Biochemist: The target is a bacterial DUF4258 domain-containing protein, or possibly one domain of it: MKFSKHAKDKLNLYGTTEEVLQEALRKPLYICRDYEKFSTVYIVELEGKIFSVVVKDNTIITIYRTDLNRLNSRIKSGRWNCWSCN

The starting nanobody, numbered sequentially along its chain, is: QVQLVESGGGSVQAGGSLRLSCAASGNPKRLGLMGWFRQGPGKEREGVASIFTRFGATYYTDSVKGRFTISQDNAKNTIYLQMNSLKPEDTAMYFCAGRRRLGGGVGSVSAYEYWGRGTQVTVSS

Backbone model:
Amino acid sequence: MKFSKHAKDKLNLYGTTEEVLQEALRKPLYICRDYEKFSTVYIVELEGKIFSVVVKDNTIITIYRTDLNRLNSRIKSGRWNCWSCN
Amino acid sequence: QVQLVESGGGSVQAGGSLRLSCAASGNPKRLGLMGWFRQGPGKEREGVASIFTRFGATYYTDSVKGRFTISQDNAKNTIYLQMNSLKPEDTAMYFCAGRRRLGGGVGSVSAYEYWGRGTQVTVSS
């Protein structure tokens, strides 16, 4: 999976690497489909923190700390459809 | 098939405390969101507290914030509701519920797929 320039900047901001993030994406906590942006959002844990990883066309386009109010709002509105992963 | 069984209900005086438990069986790891709902006499069922089971984030209805705490023990496939500073208005049948899909609000009754039979909580003046 490729990383955009913006996503690489975000990895540096959060003090992590492509390899660590790619491993986290193998076991996501939740997977969400964004019906406004037509992207997939992986909710993952890295070192005890929860991150949202936005993927479109096999490219990681951004990474951010998961905001619970945003998550709830996106689910409530139906913009995101999410599932838990086992 | 997922099954949810509540326990811990009872009668208590106003200001008292109760702790509810909800044991899940039948492959409960697929329930990404679980919660407690309540239905008072002549009222509609309403959300009380919810927990994202995979990372522990919690949500509460305004009337219970600061008084009720939802928690989980993933090793036992159990969620809890610690109810403190109980008021007569908290009198209701309390239901445990769970869902795999997260579309719709976290406290939306219609979004929950699995339900327990409920446990009665009665708070006297």
């Amino acid at each position: 999976m490729k990383f955009s320039k913006h996503a690489k900047d975000k990895l540096n901001l959060y003090g992590t690497t492509e390899e660590v993030l790619q491993e986290a994406l193998r076991k996501p906590l939740y997977i969400c489909r964004d019906y406004e942006k037509f992207s997939t959002v992986y909710i993952v844990e890295l070192e005890g923190k929860i991150f949202s990883v936005v993927v479109k066309d096999n490219t990681i386009i951004t990474i951010y700390r998961t905001d619970l109010n945003r998550l709830n709002s996106r689910i409530k509105s139906g913009r995101w459809n999410c599932w838990s992963c086992n | 098939q997922v099954q949810l069984v509540e326990s811990g209900g009872g009668s208590v005086q106003a200001g008292g405390s109760l702790r509810l438990s909800c044991a899940a069986s039948g492959n409960p790891k697929r329930l990404g969101l679980m919660g407690w709902f309540r239905q008072g006499p002549g009222k509609e069922r309403e959300g009380v507290a919810s927990i994202f089971t995979r990372f522990g984030a919690t949500y509460y209805t305004d009337s219970v914030k600061g008084r009720f705490t939802i928690s989980q023990d993933n090793a036992k496939n159990t969620i809890y509701l610690q109810m403190n500073s109980l008021k007569p208005e908290d009198t209701a049948m309390y239901f445990c519920a769970g869902r795999r899909r997260l579309g719709g609000g976290v406290g939306s009754v219609s979004a929950y797929e699995y339900w327990g039979r409920g446990t009665q909580v009665t708070v006297s003046s």

Structural biologist: All structures and binding effects here are computed estimates, with no experimental test behind them.

Biochemist: The starting design is our template, the best so far. Is tryptophan in place of Phe55, in the binder's CDR2, an upgrade or a downgrade?

Structural biologist: A predicted downgrade. Phe55 rests against a hydrophobic patch formed by the target's Leu29, Tyr30, Ile43 and Ile50. The mutant has no reliable pose, but the larger ring may not fit there.

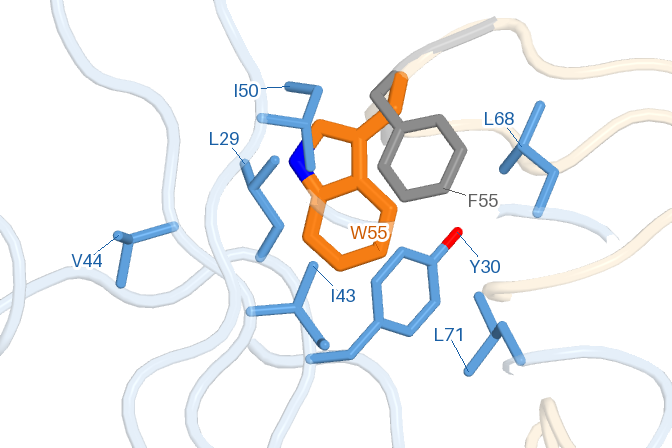
Tryptophan in place of Phe55, overlaid on the template's pose, with the old side chain gray, the new one orange and target residues such as Tyr30 and Ile50 blue. Dashes in these pictures mark polar contacts in a single prediction; the discussion ignores those that don't recur across predictions.

Biochemist: Does asparagine in place of Arg54, next door, enhance affinity?

Structural biologist: No, predicted affinity is diminished. Arg54 lies along the target's Leu29 and Tyr30, hydrogen bonds to Tyr30 through its backbone, and reaches the backbone of Cys85 with its side chain. The mutant's placement is uncertain, though asparagine is probably too short for that reach.

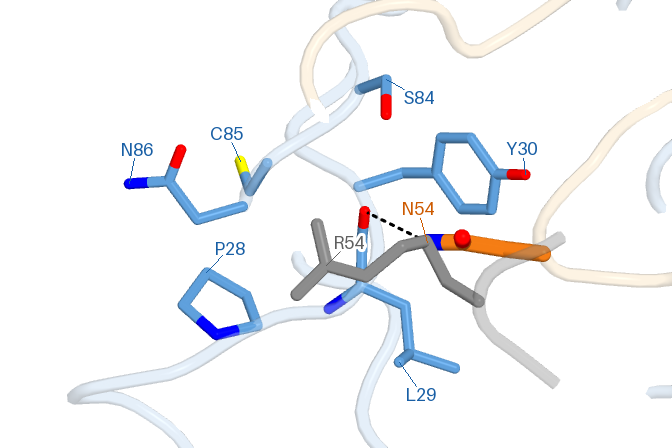
Asparagine in place of Arg54, near target Leu29, Tyr30 and Cys85.

Biochemist: True or false: with leucine in place of Gly105, in CDR3, the binder no longer binds as well as the template.

Structural biologist: True, it is predicted to bind less well. Gly105 only grazes the target's Lys76, and the mutant has no dependable pose, so contacts explain little. The loop may need glycine's flexibility.

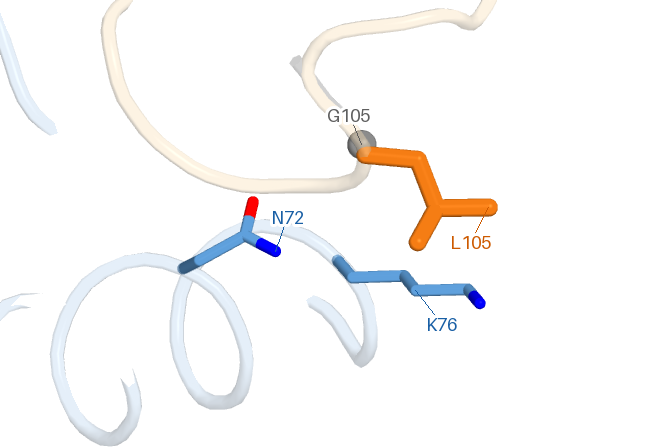
Leucine in place of Gly105, overlaid on the template's pose near target Asn72 and Lys76.

Biochemist: Would the binder lose grip with aspartate in place of Leu102?

Structural biologist: Yes, its predicted grip loosens greatly. Leu102, in CDR3, nestles among the target's Tyr30, Ile75 and Cys82, and pairs backbone to backbone with Cys82. No convincing pose emerges, but burying a charge in such nonpolar surroundings is likely costly.

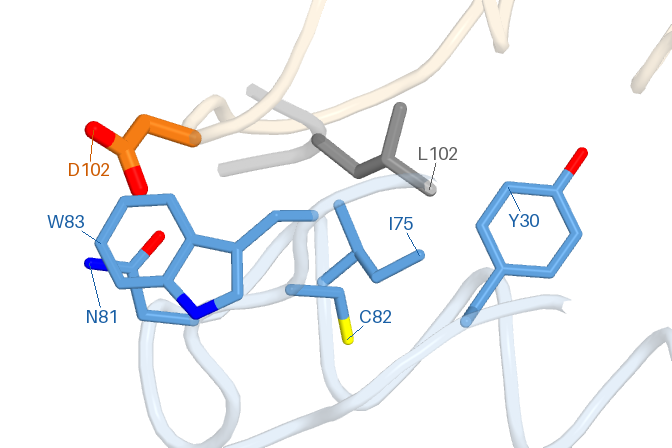
Aspartate in place of Leu102, overlaid on the template's pose near target Tyr30, Ile75 and Cys82.

Biochemist: Does proline in place of the binder's Arg101 leave binding intact?

Structural biologist: No, it severely impairs predicted binding, leaving the pose unresolved. Arg101 merely brushes the target strand at Asn81, Cys82 and Trp83. I suspect proline's rigid backbone disturbs the way the neighboring Leu102 meets that strand.

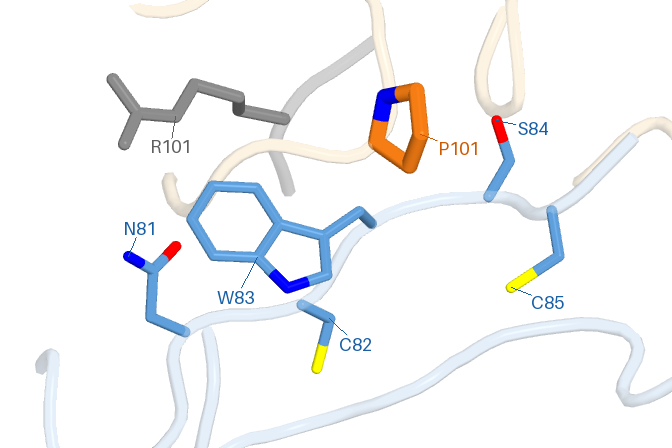
Proline in place of Arg101, overlaid on the template's pose near target Asn81, Cys82 and Trp83.

Biochemist: Is alanine in place of Gly104, also in CDR3, an upgrade or a downgrade?

Structural biologist: A downgrade, by prediction. Gly104 forms a main-chain hydrogen bond with the backbone of Ile75 in the target's helix. The mutant cannot be placed with confidence; perhaps even a methyl group hinders that close approach.

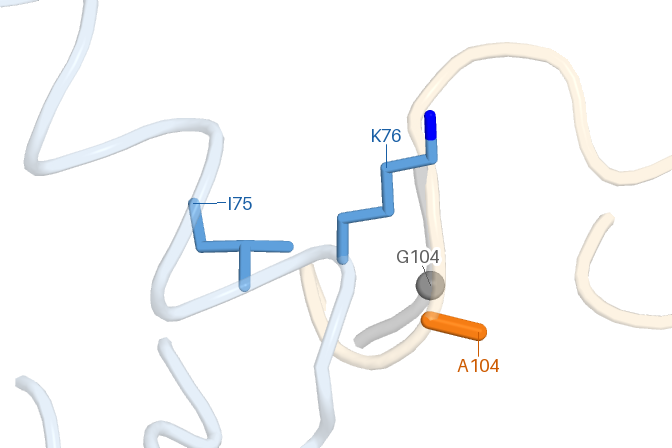
Alanine in place of Gly104, near target Ile75 and Lys76.

Biochemist: Is affinity enhanced with both tryptophan in place of Leu102 and arginine in place of Gly104?

Structural biologist: No, predicted affinity is sharply diminished, with no trustworthy pose. Both template residues bond to the target's backbone, at Cys82 and Ile75 respectively, and added bulk could disrupt either. This mutant cannot apportion the blame.

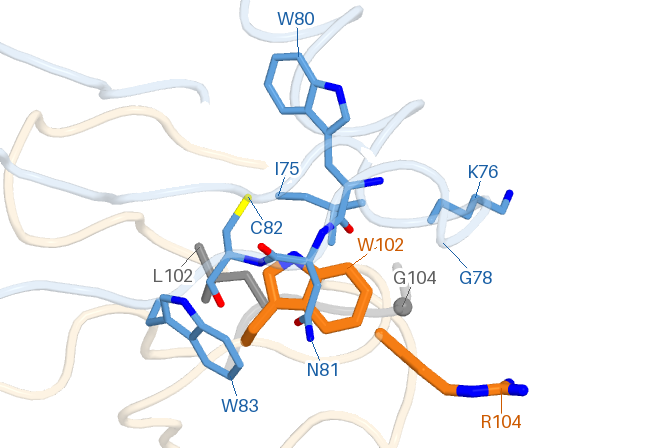
Tryptophan in place of Leu102 and arginine in place of Gly104, overlaid on the template's pose near target Ile75 and Cys82.

Biochemist: True or false: with aspartate in place of Val106, the binder falls short of the template.

Structural biologist: True, modeled binding is weaker. Val106, in CDR3, leans on Asn72 of the target's helix. The mutant's pose is uncertain, but a small nonpolar group may sit there more comfortably than a carboxylate.

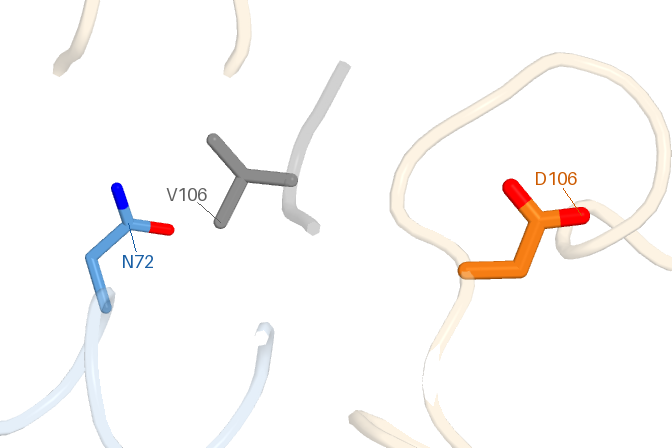
Aspartate in place of Val106, overlaid on the template's pose beside target Asn72.

Biochemist: Would the binder lose grip with phenylalanine in place of Arg54 and leucine in place of Gly103?

Structural biologist: Yes, its grip is expected to loosen. Phenylalanine cannot supply arginine's side-chain hydrogen bond to the target's Cys85, while Gly103, in CDR3, has only glancing contact with the target's Ile75 and Asn81. With no firm pose and both substitutions together, the cause stays open.

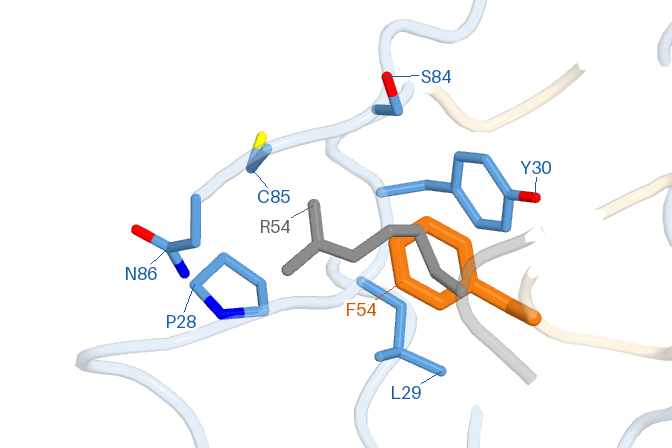
Phenylalanine in place of Arg54, near target Leu29, Tyr30 and Cys85.

Biochemist: Does phenylalanine in place of the binder's Val106 leave binding intact?

Structural biologist: No, it impairs predicted binding, and the pose is doubtful. Since aspartate also fares worse, valine's combination of small size and nonpolar character may be what suits the spot beside the target's Asn72.

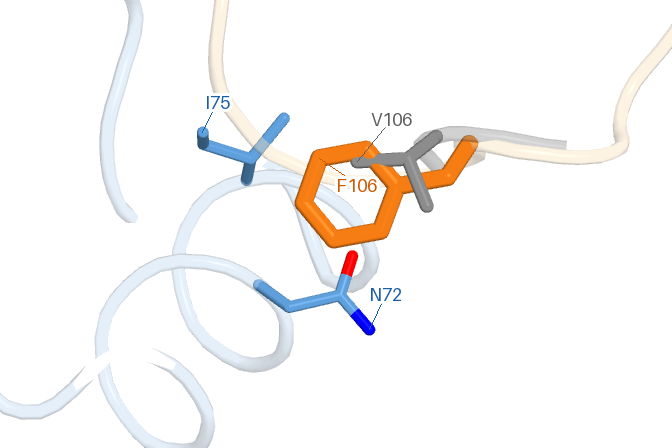
Phenylalanine in place of Val106, overlaid on the template's pose near target Asn72 and Ile75.

Biochemist: Is leucine in place of the binder's Phe55 an upgrade or a downgrade?

Structural biologist: Neither; it is a predicted sideways move. Leucine keeps contact with the target's Tyr30 and Ile50 but gives up Leu29 and Ile43. Elsewhere, the binder's Phe52 leaves target Leu71, and its Val106 leaves target Asn72. A smaller hydrophobic side chain apparently suffices, but the template remains the starting design.

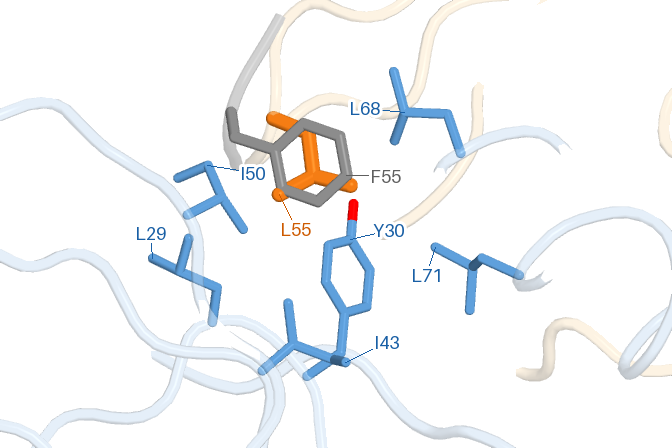
Leucine in place of Phe55, near target Leu29, Tyr30, Ile43 and Ile50.

Biochemist: Does alanine in place of Gly32, in CDR1, enhance affinity?

Structural biologist: Yes, predicted affinity is enhanced, and this mutant becomes the template. Gly32 hydrogen bonds through its backbone to the target's Tyr30 and Ser84. Alanine keeps the bond to Tyr30 and adds a methyl group against that residue. The binder's Arg54 also gains contact with target Asn86, while both position 32 and the binder's Arg30 lose their bonds to Ser84. Snugger packing around the tyrosine plausibly outweighs those losses.

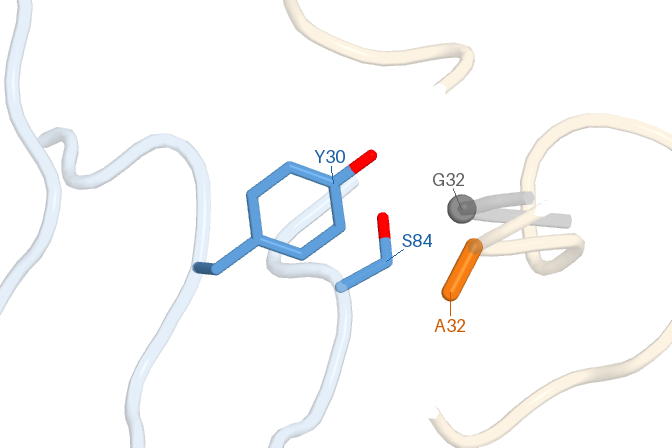
Alanine in place of Gly32, near target Tyr30 and Ser84.

Biochemist: True or false: with leucine in place of Phe55, now alongside Ala32, the binder no longer binds as well as the template.

Structural biologist: False; it is predicted to bind better, so the new template carries Ala32 and Leu55. In the Ala32 background, Phe55 touches the target's Tyr30, Ile50 and Leu68. Leucine retains Tyr30 and Ile50, and the binder's Arg54 loses its contact with target Asn86. Those losses don't explain the gain, but the same substitution can evidently fare differently in different backgrounds.

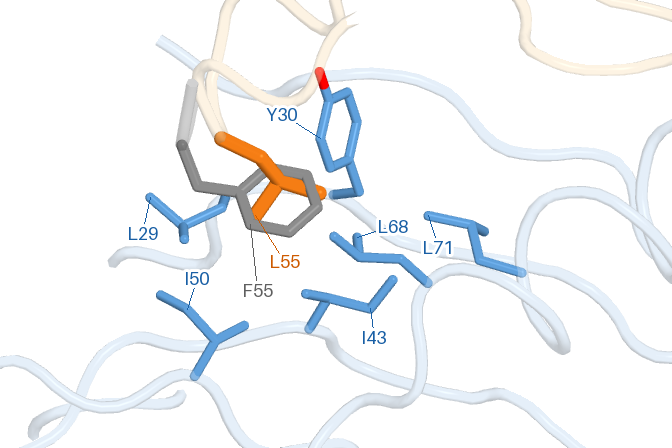
Leucine in place of Phe55, near target Tyr30, Ile50 and Leu68.

Biochemist: Would the binder lose grip with arginine in place of Lys29 and histidine in place of Gly103?

Structural biologist: No, its predicted grip tightens greatly, and both substitutions join the template. In CDR1, Arg29 only skims the target's Ser84 and Asn86, as lysine does. In this background, Gly103 has a backbone hydrogen bond to target Asn81. Histidine instead fits against Asn81 and Gly78 and hydrogen bonds to the backbone of Gly78. A polar ring seems well suited to that target loop, but neither substitution appears alone, so the credit cannot be assigned.

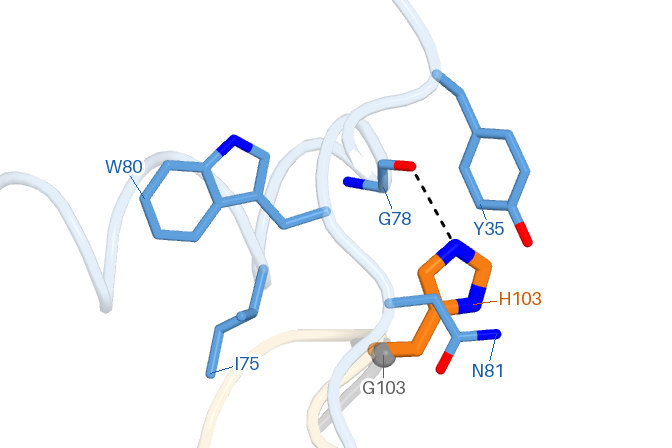
Histidine in place of Gly103, near target Gly78 and Asn81.

Biochemist: Does lysine in place of the binder's Leu55 leave binding intact?

Structural biologist: No, it badly impairs predicted binding. Lysine keeps the target's Ile50, picks up Leu29 and Leu68, and forms a salt bridge with Glu45. The binder's Tyr59 also gains hydrogen bonds to target Leu68 and Asn69. But the binder's residue 55, Ala32 and Phe52 all lose their packing against target Tyr30, and Ala32 loses its hydrogen bond there too. The new polar contacts apparently cannot compensate.

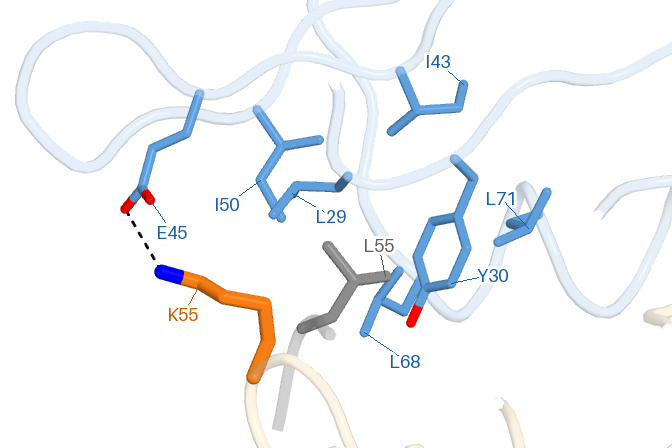
Lysine in place of Leu55, near target Tyr30, Glu45 and Ile50.

Biochemist: Is tyrosine in place of the binder's Leu102 an upgrade or a downgrade?

Structural biologist: A large predicted downgrade, with no credible pose. Leucine's site among the target's Tyr30, Ile75 and Cys82 may be too tight for an aromatic ring. Together with the aspartate and tryptophan-containing mutants, this suggests that both size and nonpolar character matter.

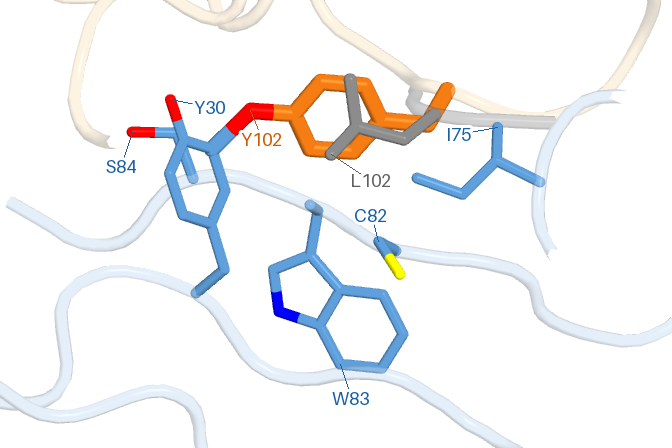
Tyrosine in place of Leu102, overlaid on the template's pose near target Tyr30, Ile75 and Cys82.

Biochemist: Which design is best overall?

Structural biologist: The one carrying Arg29, Ala32, Leu55 and His103. It is predicted to bind far better than the start, with a confidently modeled interface. Its sequence is: QVQLVESGGGSVQAGGSLRLSCAASGNPRRLALMGWFRQGPGKEREGVASIFTRLGATYYTDSVKGRFTISQDNAKNTIYLQMNSLKPEDTAMYFCAGRRRLHGGVGSVSAYEYWGRGTQVTVSS

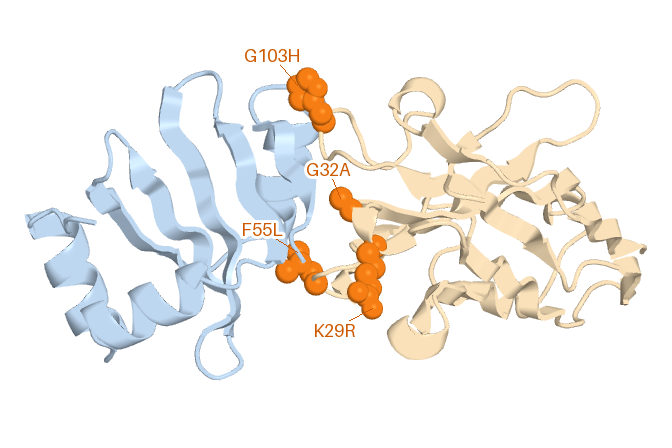
The final complex, with the target pale blue, the binder pale orange and the side chains that differ from the start as orange spheres.

Biochemist: What does this target want from a binder?

Structural biologist: The predictions favor enclosing the target's Tyr30. The binder's Ala32, Phe52, Arg54, Leu55 and Leu102 all press against it, and the backbones of Ala32, Thr53 and Arg54 hydrogen bond to it. Phe52 also covers the target's helix at Leu68, Leu71 and Ile75.

They favor alanine at binder position 32, medium-sized hydrophobic side chains at 55 and 102, and the long, polar arginine at 54, which reaches target Cys85 and Asn86. In CDR3, they favor the backbone bonds from Leu102 to target Cys82 and from Gly104 to target Ile75, with glycine kept at 104 and 105 and valine at 106. Histidine at 103 looks useful, though its benefit appears only together with Arg29.

They disfavor charge or oversized rings at 55, 102 and 106, proline at 101, and new polar contacts gained at the expense of packing on the target's Tyr30.